User: How does this nanobody sit on its target, the DRBM domain of Ribonuclease 3 from Latilactobacillus sakei subsp. sakei?

Target: DYKTNLQEFLQQDGEIEIDYQLLAEVGPSHDRQFEVDVLVGDRVLGSGVGRNKKAAEQAAAKKALEQLKA

Starting nanobody: QWQLVESGGGLVQAGGSLRLSCTASGRTSLILSGGWYRQTAGNEREWVAFIFIDGSINYADSVKGRFTISRDNAKNTVYLQMNSLKPEDTAVYYCARVRRRYPGRYSPMYWGQGTPVTVSS

This is the structural model for those sequences.
Amino acid sequence: DYKTNLQEFLQQDGEIEIDYQLLAEVGPSHDRQFEVDVLVGDRVLGSGVGRNKKAAEQAAAKKALEQLKA
Amino acid sequence: QWQLVESGGGLVQAGGSLRLSCTASGRTSLILSGGWYRQTAGNEREWVAFIFIDGSINYADSVKGRFTISRDNAKNTVYLQMNSLKPEDTAVYYCARVRRRYPGRYSPMYWGQGTPVTVSS
Repeated sequence: DYKTNLQEFLQQDGEIEIDYQLLAEVGPSHDRQFEVDVLVGDRVLGSGVGRNKKAAEQAAAKKALEQLKA
Repeated sequence: QWQLVESGGGLVQAGGSLRLSCTASGRTSLILSGGWYRQTAGNEREWVAFIFIDGSINYADSVKGRFTISRDNAKNTVYLQMNSLKPEDTAVYYCARVRRRYPGRYSPMYWGQGTPVTVSS
């Protein structure tokens, strides 16, 4: 689970507050897409898109992990 | 401050084409998502086409196959190519772009002034 993995990665040396911010919700009710940022403070760590808020958050966390481990 | 520059609207005969463009200025290089909505008098603004930060695209059913959204990341510009225009496409077209830093009471979506499109039969 990418959200859990990101939390564990970032909090290895202490508590860090991780925020997920909904940026966009577009499309008809049966085919809606969500765009989300994941942040620490003012720093955007990644962004993701999904068919619901949870899926978008997972995609954002996955992107953040990829960028942090690169 | 964010600024949007929209262009490409106007009067066109049915069957014709127009290309709308929307360039965001300021510190927007990290947010490439955006798209187009339209509004006719007395109706709610309706979604037309949107391109997300991951490059995925969503179109309203009424425009699929006729409209194409694209972006040029280097220019921070989103385009809407509108082909095979119909009188039903007549509306004010609004560019919408996502901003990451927004005042607490406002949504992250920033809107242009709108550009009128009239399709005559």

Expert: It lies across the target's strands. Binder W47, F50 and F52 gather around target V26, while binder S33 and the I53 backbone hydrogen-bond to target E35. Binder N58 hydrogen-bonds to target Q33, and binder R100 forms a salt bridge with target D37. Numbering is sequential along each chain. The structures are predicted, and every binding outcome is computed from them rather than measured.

User: Taking the best design so far as the parent, does F52->Y/M109->V compromise binding?

Expert: Yes, predicted binding falls sharply. In the parent, CDR2's F52 rests against target V26, Q33, E35 and V49, while binder M109 has no lasting contact. The mutant cannot be placed reliably. The added hydroxyl may fit poorly, but neither replacement is isolated.

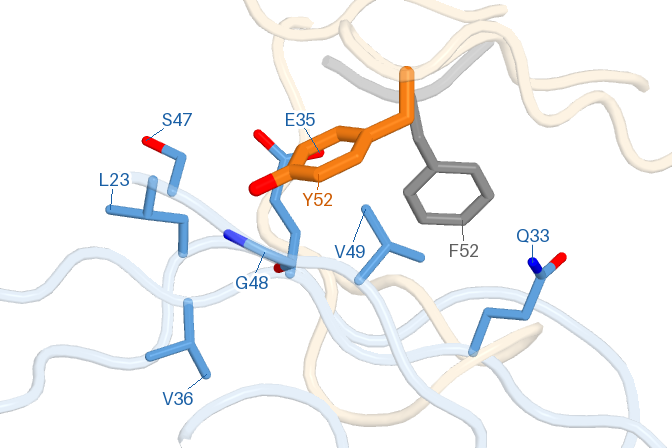
F52->Y overlaid on the parent's pose near target Q33, E35 and V49, with the old side chain gray, the new orange and target residues blue. These views use one predicted model apiece and draw its polar contacts as dashes; the discussion ignores those that don't recur across predictions.

User: Does F52->L hurt binding?

Expert: Yes, it is predicted to hurt greatly, leaving no dependable pose. Leucine is still hydrophobic, so the patch around target V26 and V49 probably needs the broad, flat ring.

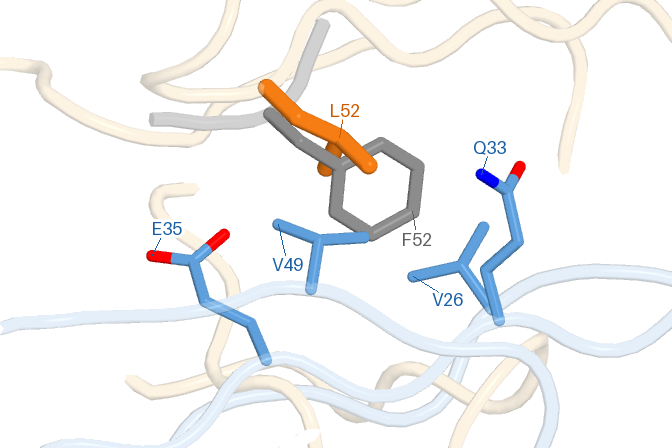
F52->L overlaid on the parent's pose beside target V26, Q33, E35 and V49.

User: Does L30->G/Y106->E leave binding unchanged?

Expert: No, predicted binding rises, and this mutant becomes the parent. Neither old residue holds the target, nor does G30, and E106 only grazes target L22. Binder L32 gains packing against target L23, while binder R101 loses its hydrogen bond to target D42's backbone. These shifts don't clearly explain the gain.

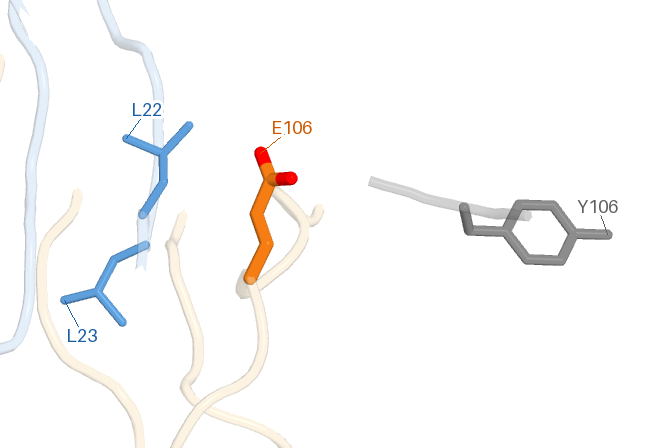
Y106->E near target L22 and L23, with the old binder overlaid on the new pose.

User: Is binding worse or better with N58->Y/E106->G?

Expert: Far better in the model, and both replacements carry forward. Where N58 hydrogen-bonds to target Q33, Y58 lies against it and hydrogen-bonds to target D31's side chain and backbone. G106 gives up the light touch on target L22, and packing with target L23, S47 and V49 thins elsewhere. Tyrosine's longer reach plausibly helps, though removing a glutamate near an acidic surface may too.

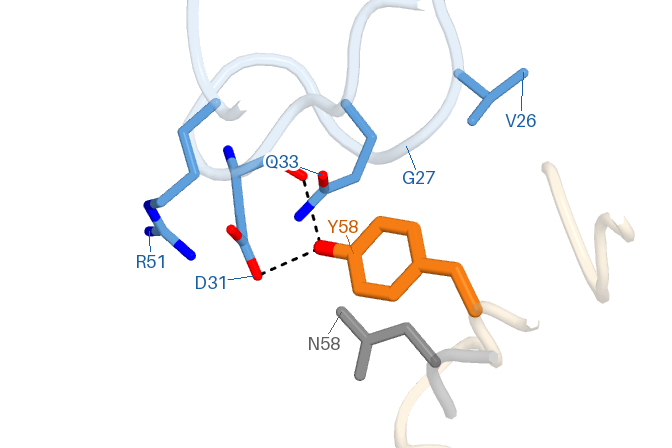
N58->Y beside target V26, D31 and Q33.

User: Does P108->L compromise binding relative to the parent?

Expert: No, predicted binding roughly matches it, so the parent stays. CDR3's P108 packs against target L23, whereas leucine makes no stable contact. New interactions may compensate: binder R105 pairs with target D19 and bonds to target G41's backbone, and binder S107 bonds to target L23's backbone.

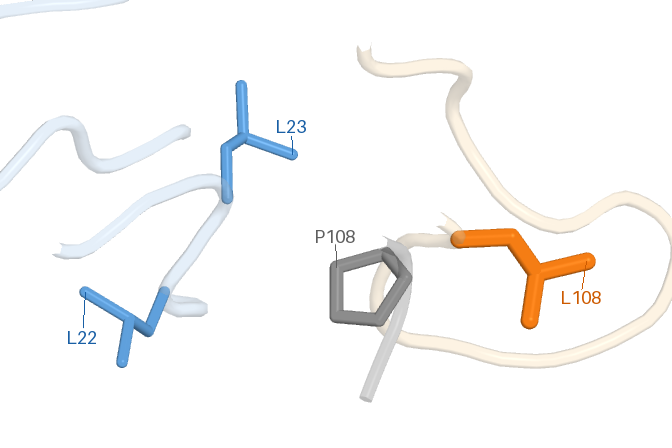
P108->L beside target L22 and L23.

User: Does S33->A/Y102->Q hurt binding?

Expert: Yes, modelled binding is much weaker. Alanine lacks the hydroxyl that bonds CDR1's S33 to target E35. Binder D54 gains a backbone hydrogen bond to that glutamate but brings its own negative charge close. Y102 and Q102 both merely brush the target, so the lost serine bond is the likelier cause.

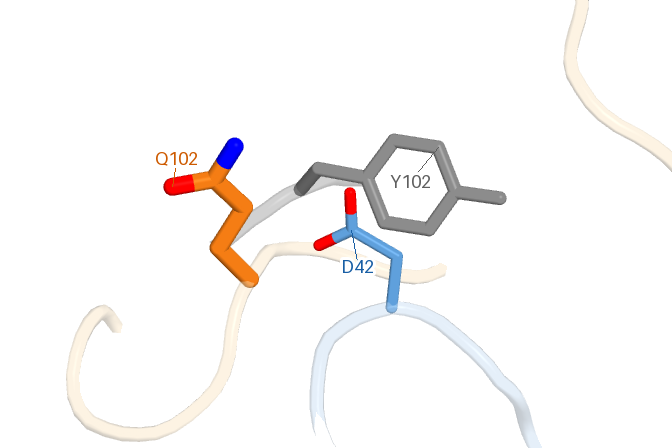
Y102->Q beside target D42.

User: Does F52->I/Y58->F leave binding unchanged?

Expert: No, expected binding drops steeply, and the pose is uncertain. Isoleucine removes the ring lying against target V26 and V49, and phenylalanine lacks the hydroxyl for bonding to target D31. Either loss could matter.

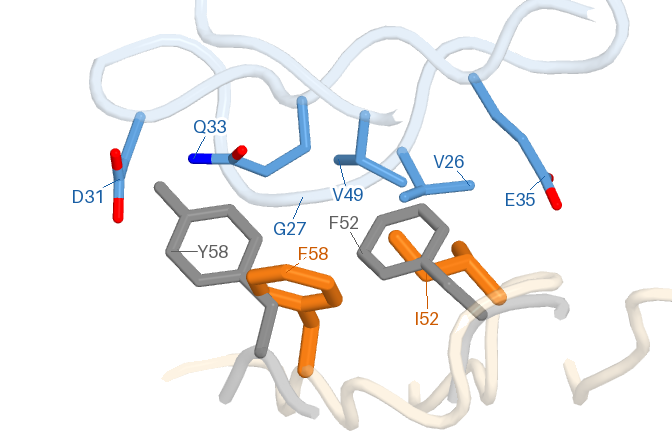
F52->I/Y58->F among target V26, D31, Q33, E35 and V49.

User: Is binding worse or better with S33->L/R100->S?

Expert: Far worse by prediction, with no trustworthy placement. Leucine cannot reproduce S33's hydrogen bond to target E35, and serine has neither the charge nor the length for R100's salt bridge to target D37. Their effects can't be separated.

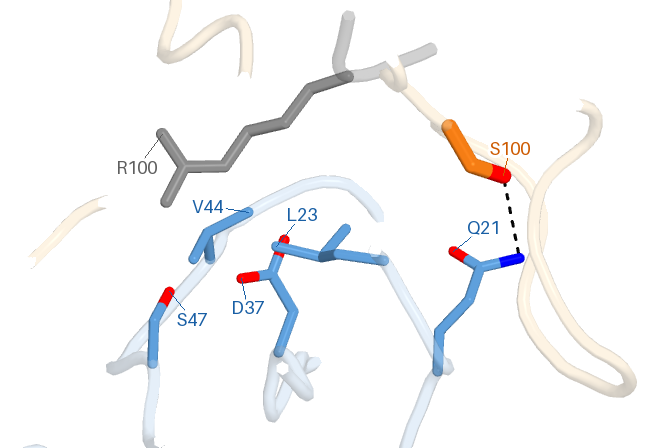
R100->S near target D37, V44 and S47.

User: Does L32->S compromise binding?

Expert: No, it is a predicted improvement and gives the new parent. Neither the parent's leucine nor the serine consistently touches the target, so contacts don't explain it. A small polar residue may simply suit CDR1 better here.

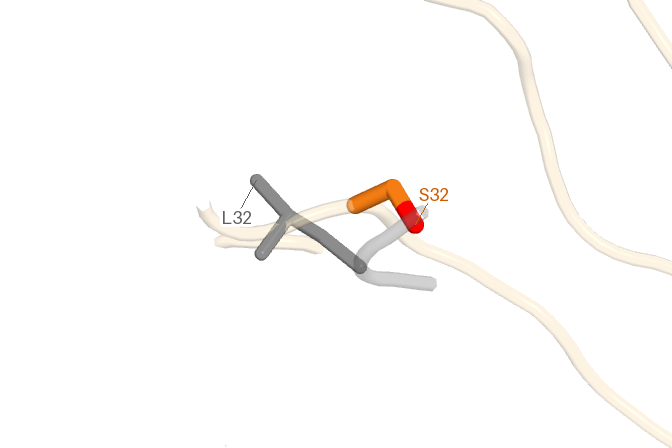
L32->S, with no target residue close enough to draw.

User: Does F52->V/R101->F hurt binding?

Expert: Yes, predicted binding suffers badly, and no clear pose emerges. Valine is probably too small to cover F52's patch. Binder R101 uses its backbone to bond to target Q21, which phenylalanine could also do, but losing positive charge near this acidic surface may add to the cost.

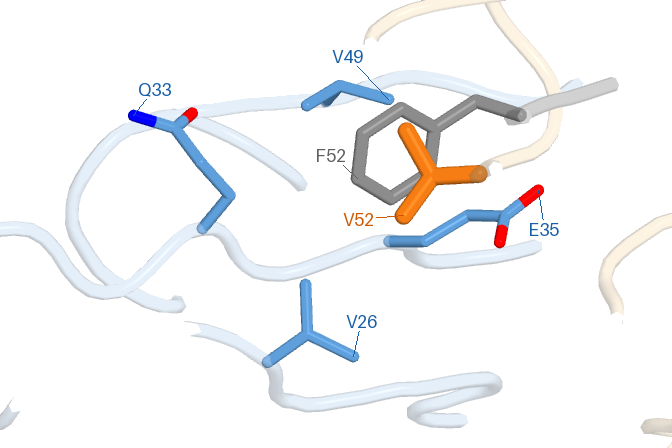
F52->V beside target V26, Q33, E35 and V49.

User: Does F52->L/Y58->N leave binding unchanged?

Expert: No, computed binding goes far down, without a reliable pose. Both parent rings press on target V26 and Q33, and Y58 also bonds to target D31. Two smaller side chains presumably leave that surface poorly covered.

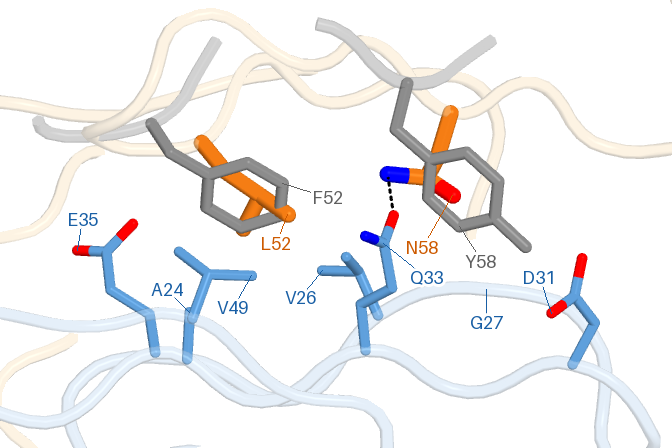
F52->L/Y58->N among target V26, D31, Q33 and V49.

User: Is binding worse or better with F50->I/P103->T?

Expert: Much worse in the prediction, which cannot settle on a pose. Binder F50 covers target A24 and V26, while binder P103 only skims target Q21. That suggests lost aromatic packing, although F50->I is not isolated.

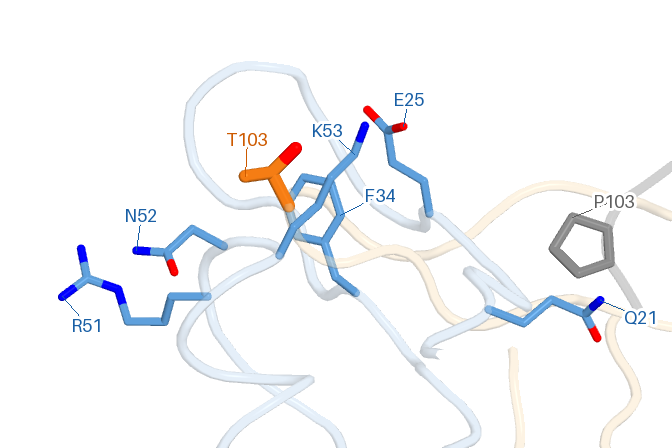
P103->T overlaid on the parent's pose, with target Q21, E25, F34 and R51.

User: Does P103->Q compromise binding relative to the parent?

Expert: No, modelled binding improves, and the replacement is kept. Proline's faint contact with target Q21 disappears, and glutamine finds no regular partner. The contacts offer no explanation, though releasing proline's constraint might let CDR3 settle better.

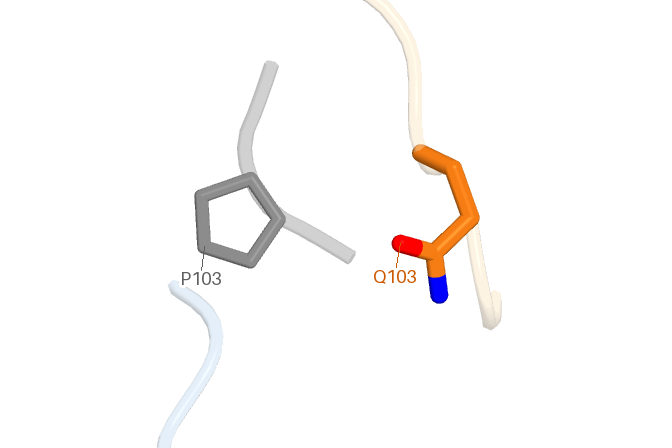
P103->Q with the old binder overlaid on the new pose and no target residue near enough to draw.

User: Does S33->V/Y58->E hurt binding?

Expert: Yes, the predicted loss is large, and the mutant's placement is unclear. Valine cannot make serine's hydrogen bond to target E35. Glutamate removes the ring against target V26 and Q33 and could repel target D31. Both may contribute.

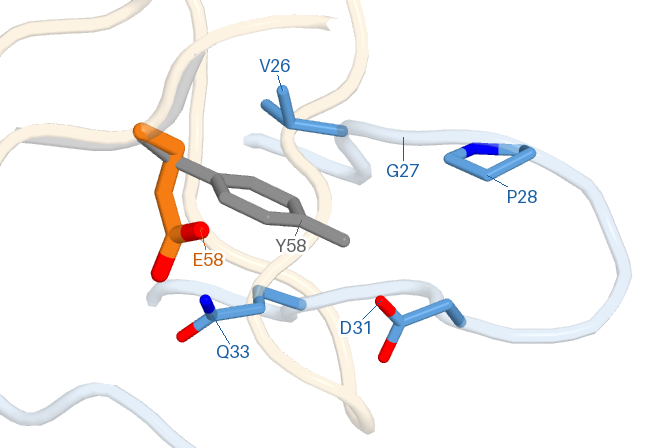
Y58->E overlaid on the parent's pose near target V26, D31 and Q33.

User: Does F52->L leave binding unchanged in the current parent?

Expert: No, predicted binding plunges, with no convincing pose. As in the starting design, leucine seems unable to replace the ring against target V26, Q33, E35 and V49, despite the gains elsewhere.

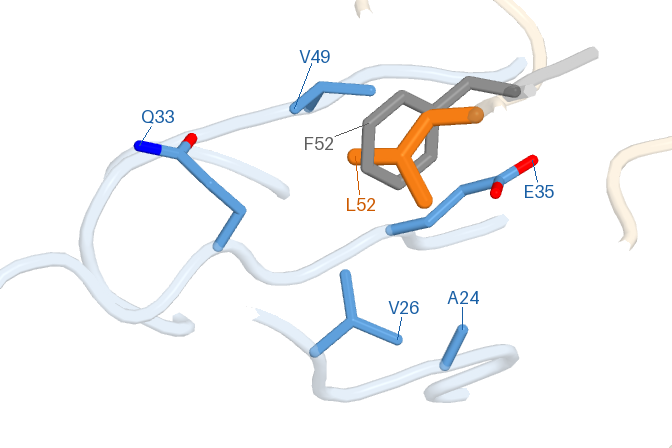
F52->L beside target A24, V26, Q33, E35 and V49.

User: Is binding worse or better with S33->T?

Expert: Far worse, as modelled. Threonine keeps the hydrogen bond to target E35, so the contacts don't account for the drop. Its extra methyl group may crowd a tight site.

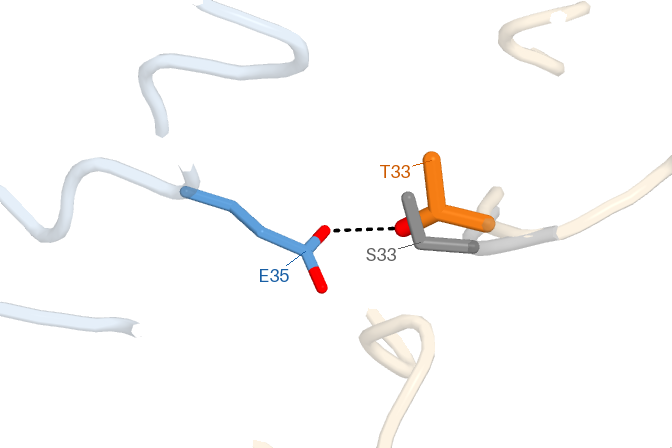
S33->T beside target E35.

User: Which design comes out best overall?

Expert: The one carrying L30->G/L32->S/N58->Y/P103->Q/Y106->G, which is predicted to bind far better than the start and has a confidently modelled interface.

Its sequence: QWQLVESGGGLVQAGGSLRLSCTASGRTSGISSGGWYRQTAGNEREWVAFIFIDGSIYYADSVKGRFTISRDNAKNTVYLQMNSLKPEDTAVYYCARVRRRYQGRGSPMYWGQGTPVTVSS

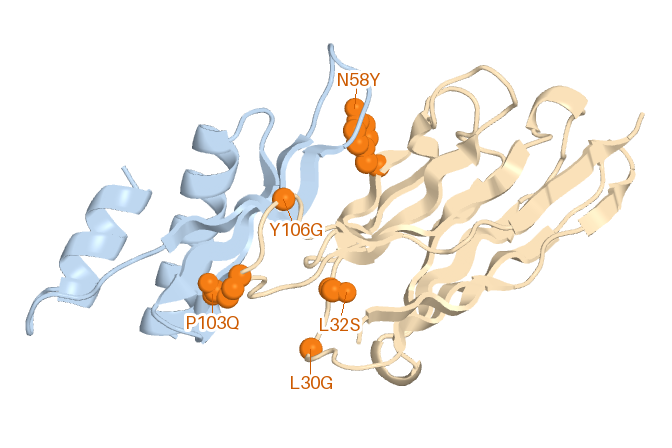
The final complex, with the target pale blue, the binder pale orange and side chains that differ from the start as orange spheres.

User: What does this target want from a binder?

Expert: The predictions favor aromatic side chains around target V26, supplied by binder W47, F50, F52 and Y58. The evidence is firmest for phenylalanine at 52, while tyrosine at 58 adds a hydroxyl that reaches target D31. They also favor a small serine at binder 33 facing target E35 and, less certainly, arginine at binder 100 facing target D37. Binder V98 and P108 cover target L23, though P108 is replaceable.

Away from the contacts, the best design has glycine or neutral polar residues at binder 30, 32, 103 and 106. The predictions argue against aliphatic replacements at 52, against even threonine at 33, and tentatively against tyrosine at 52 or losing the rings at 50 and 58.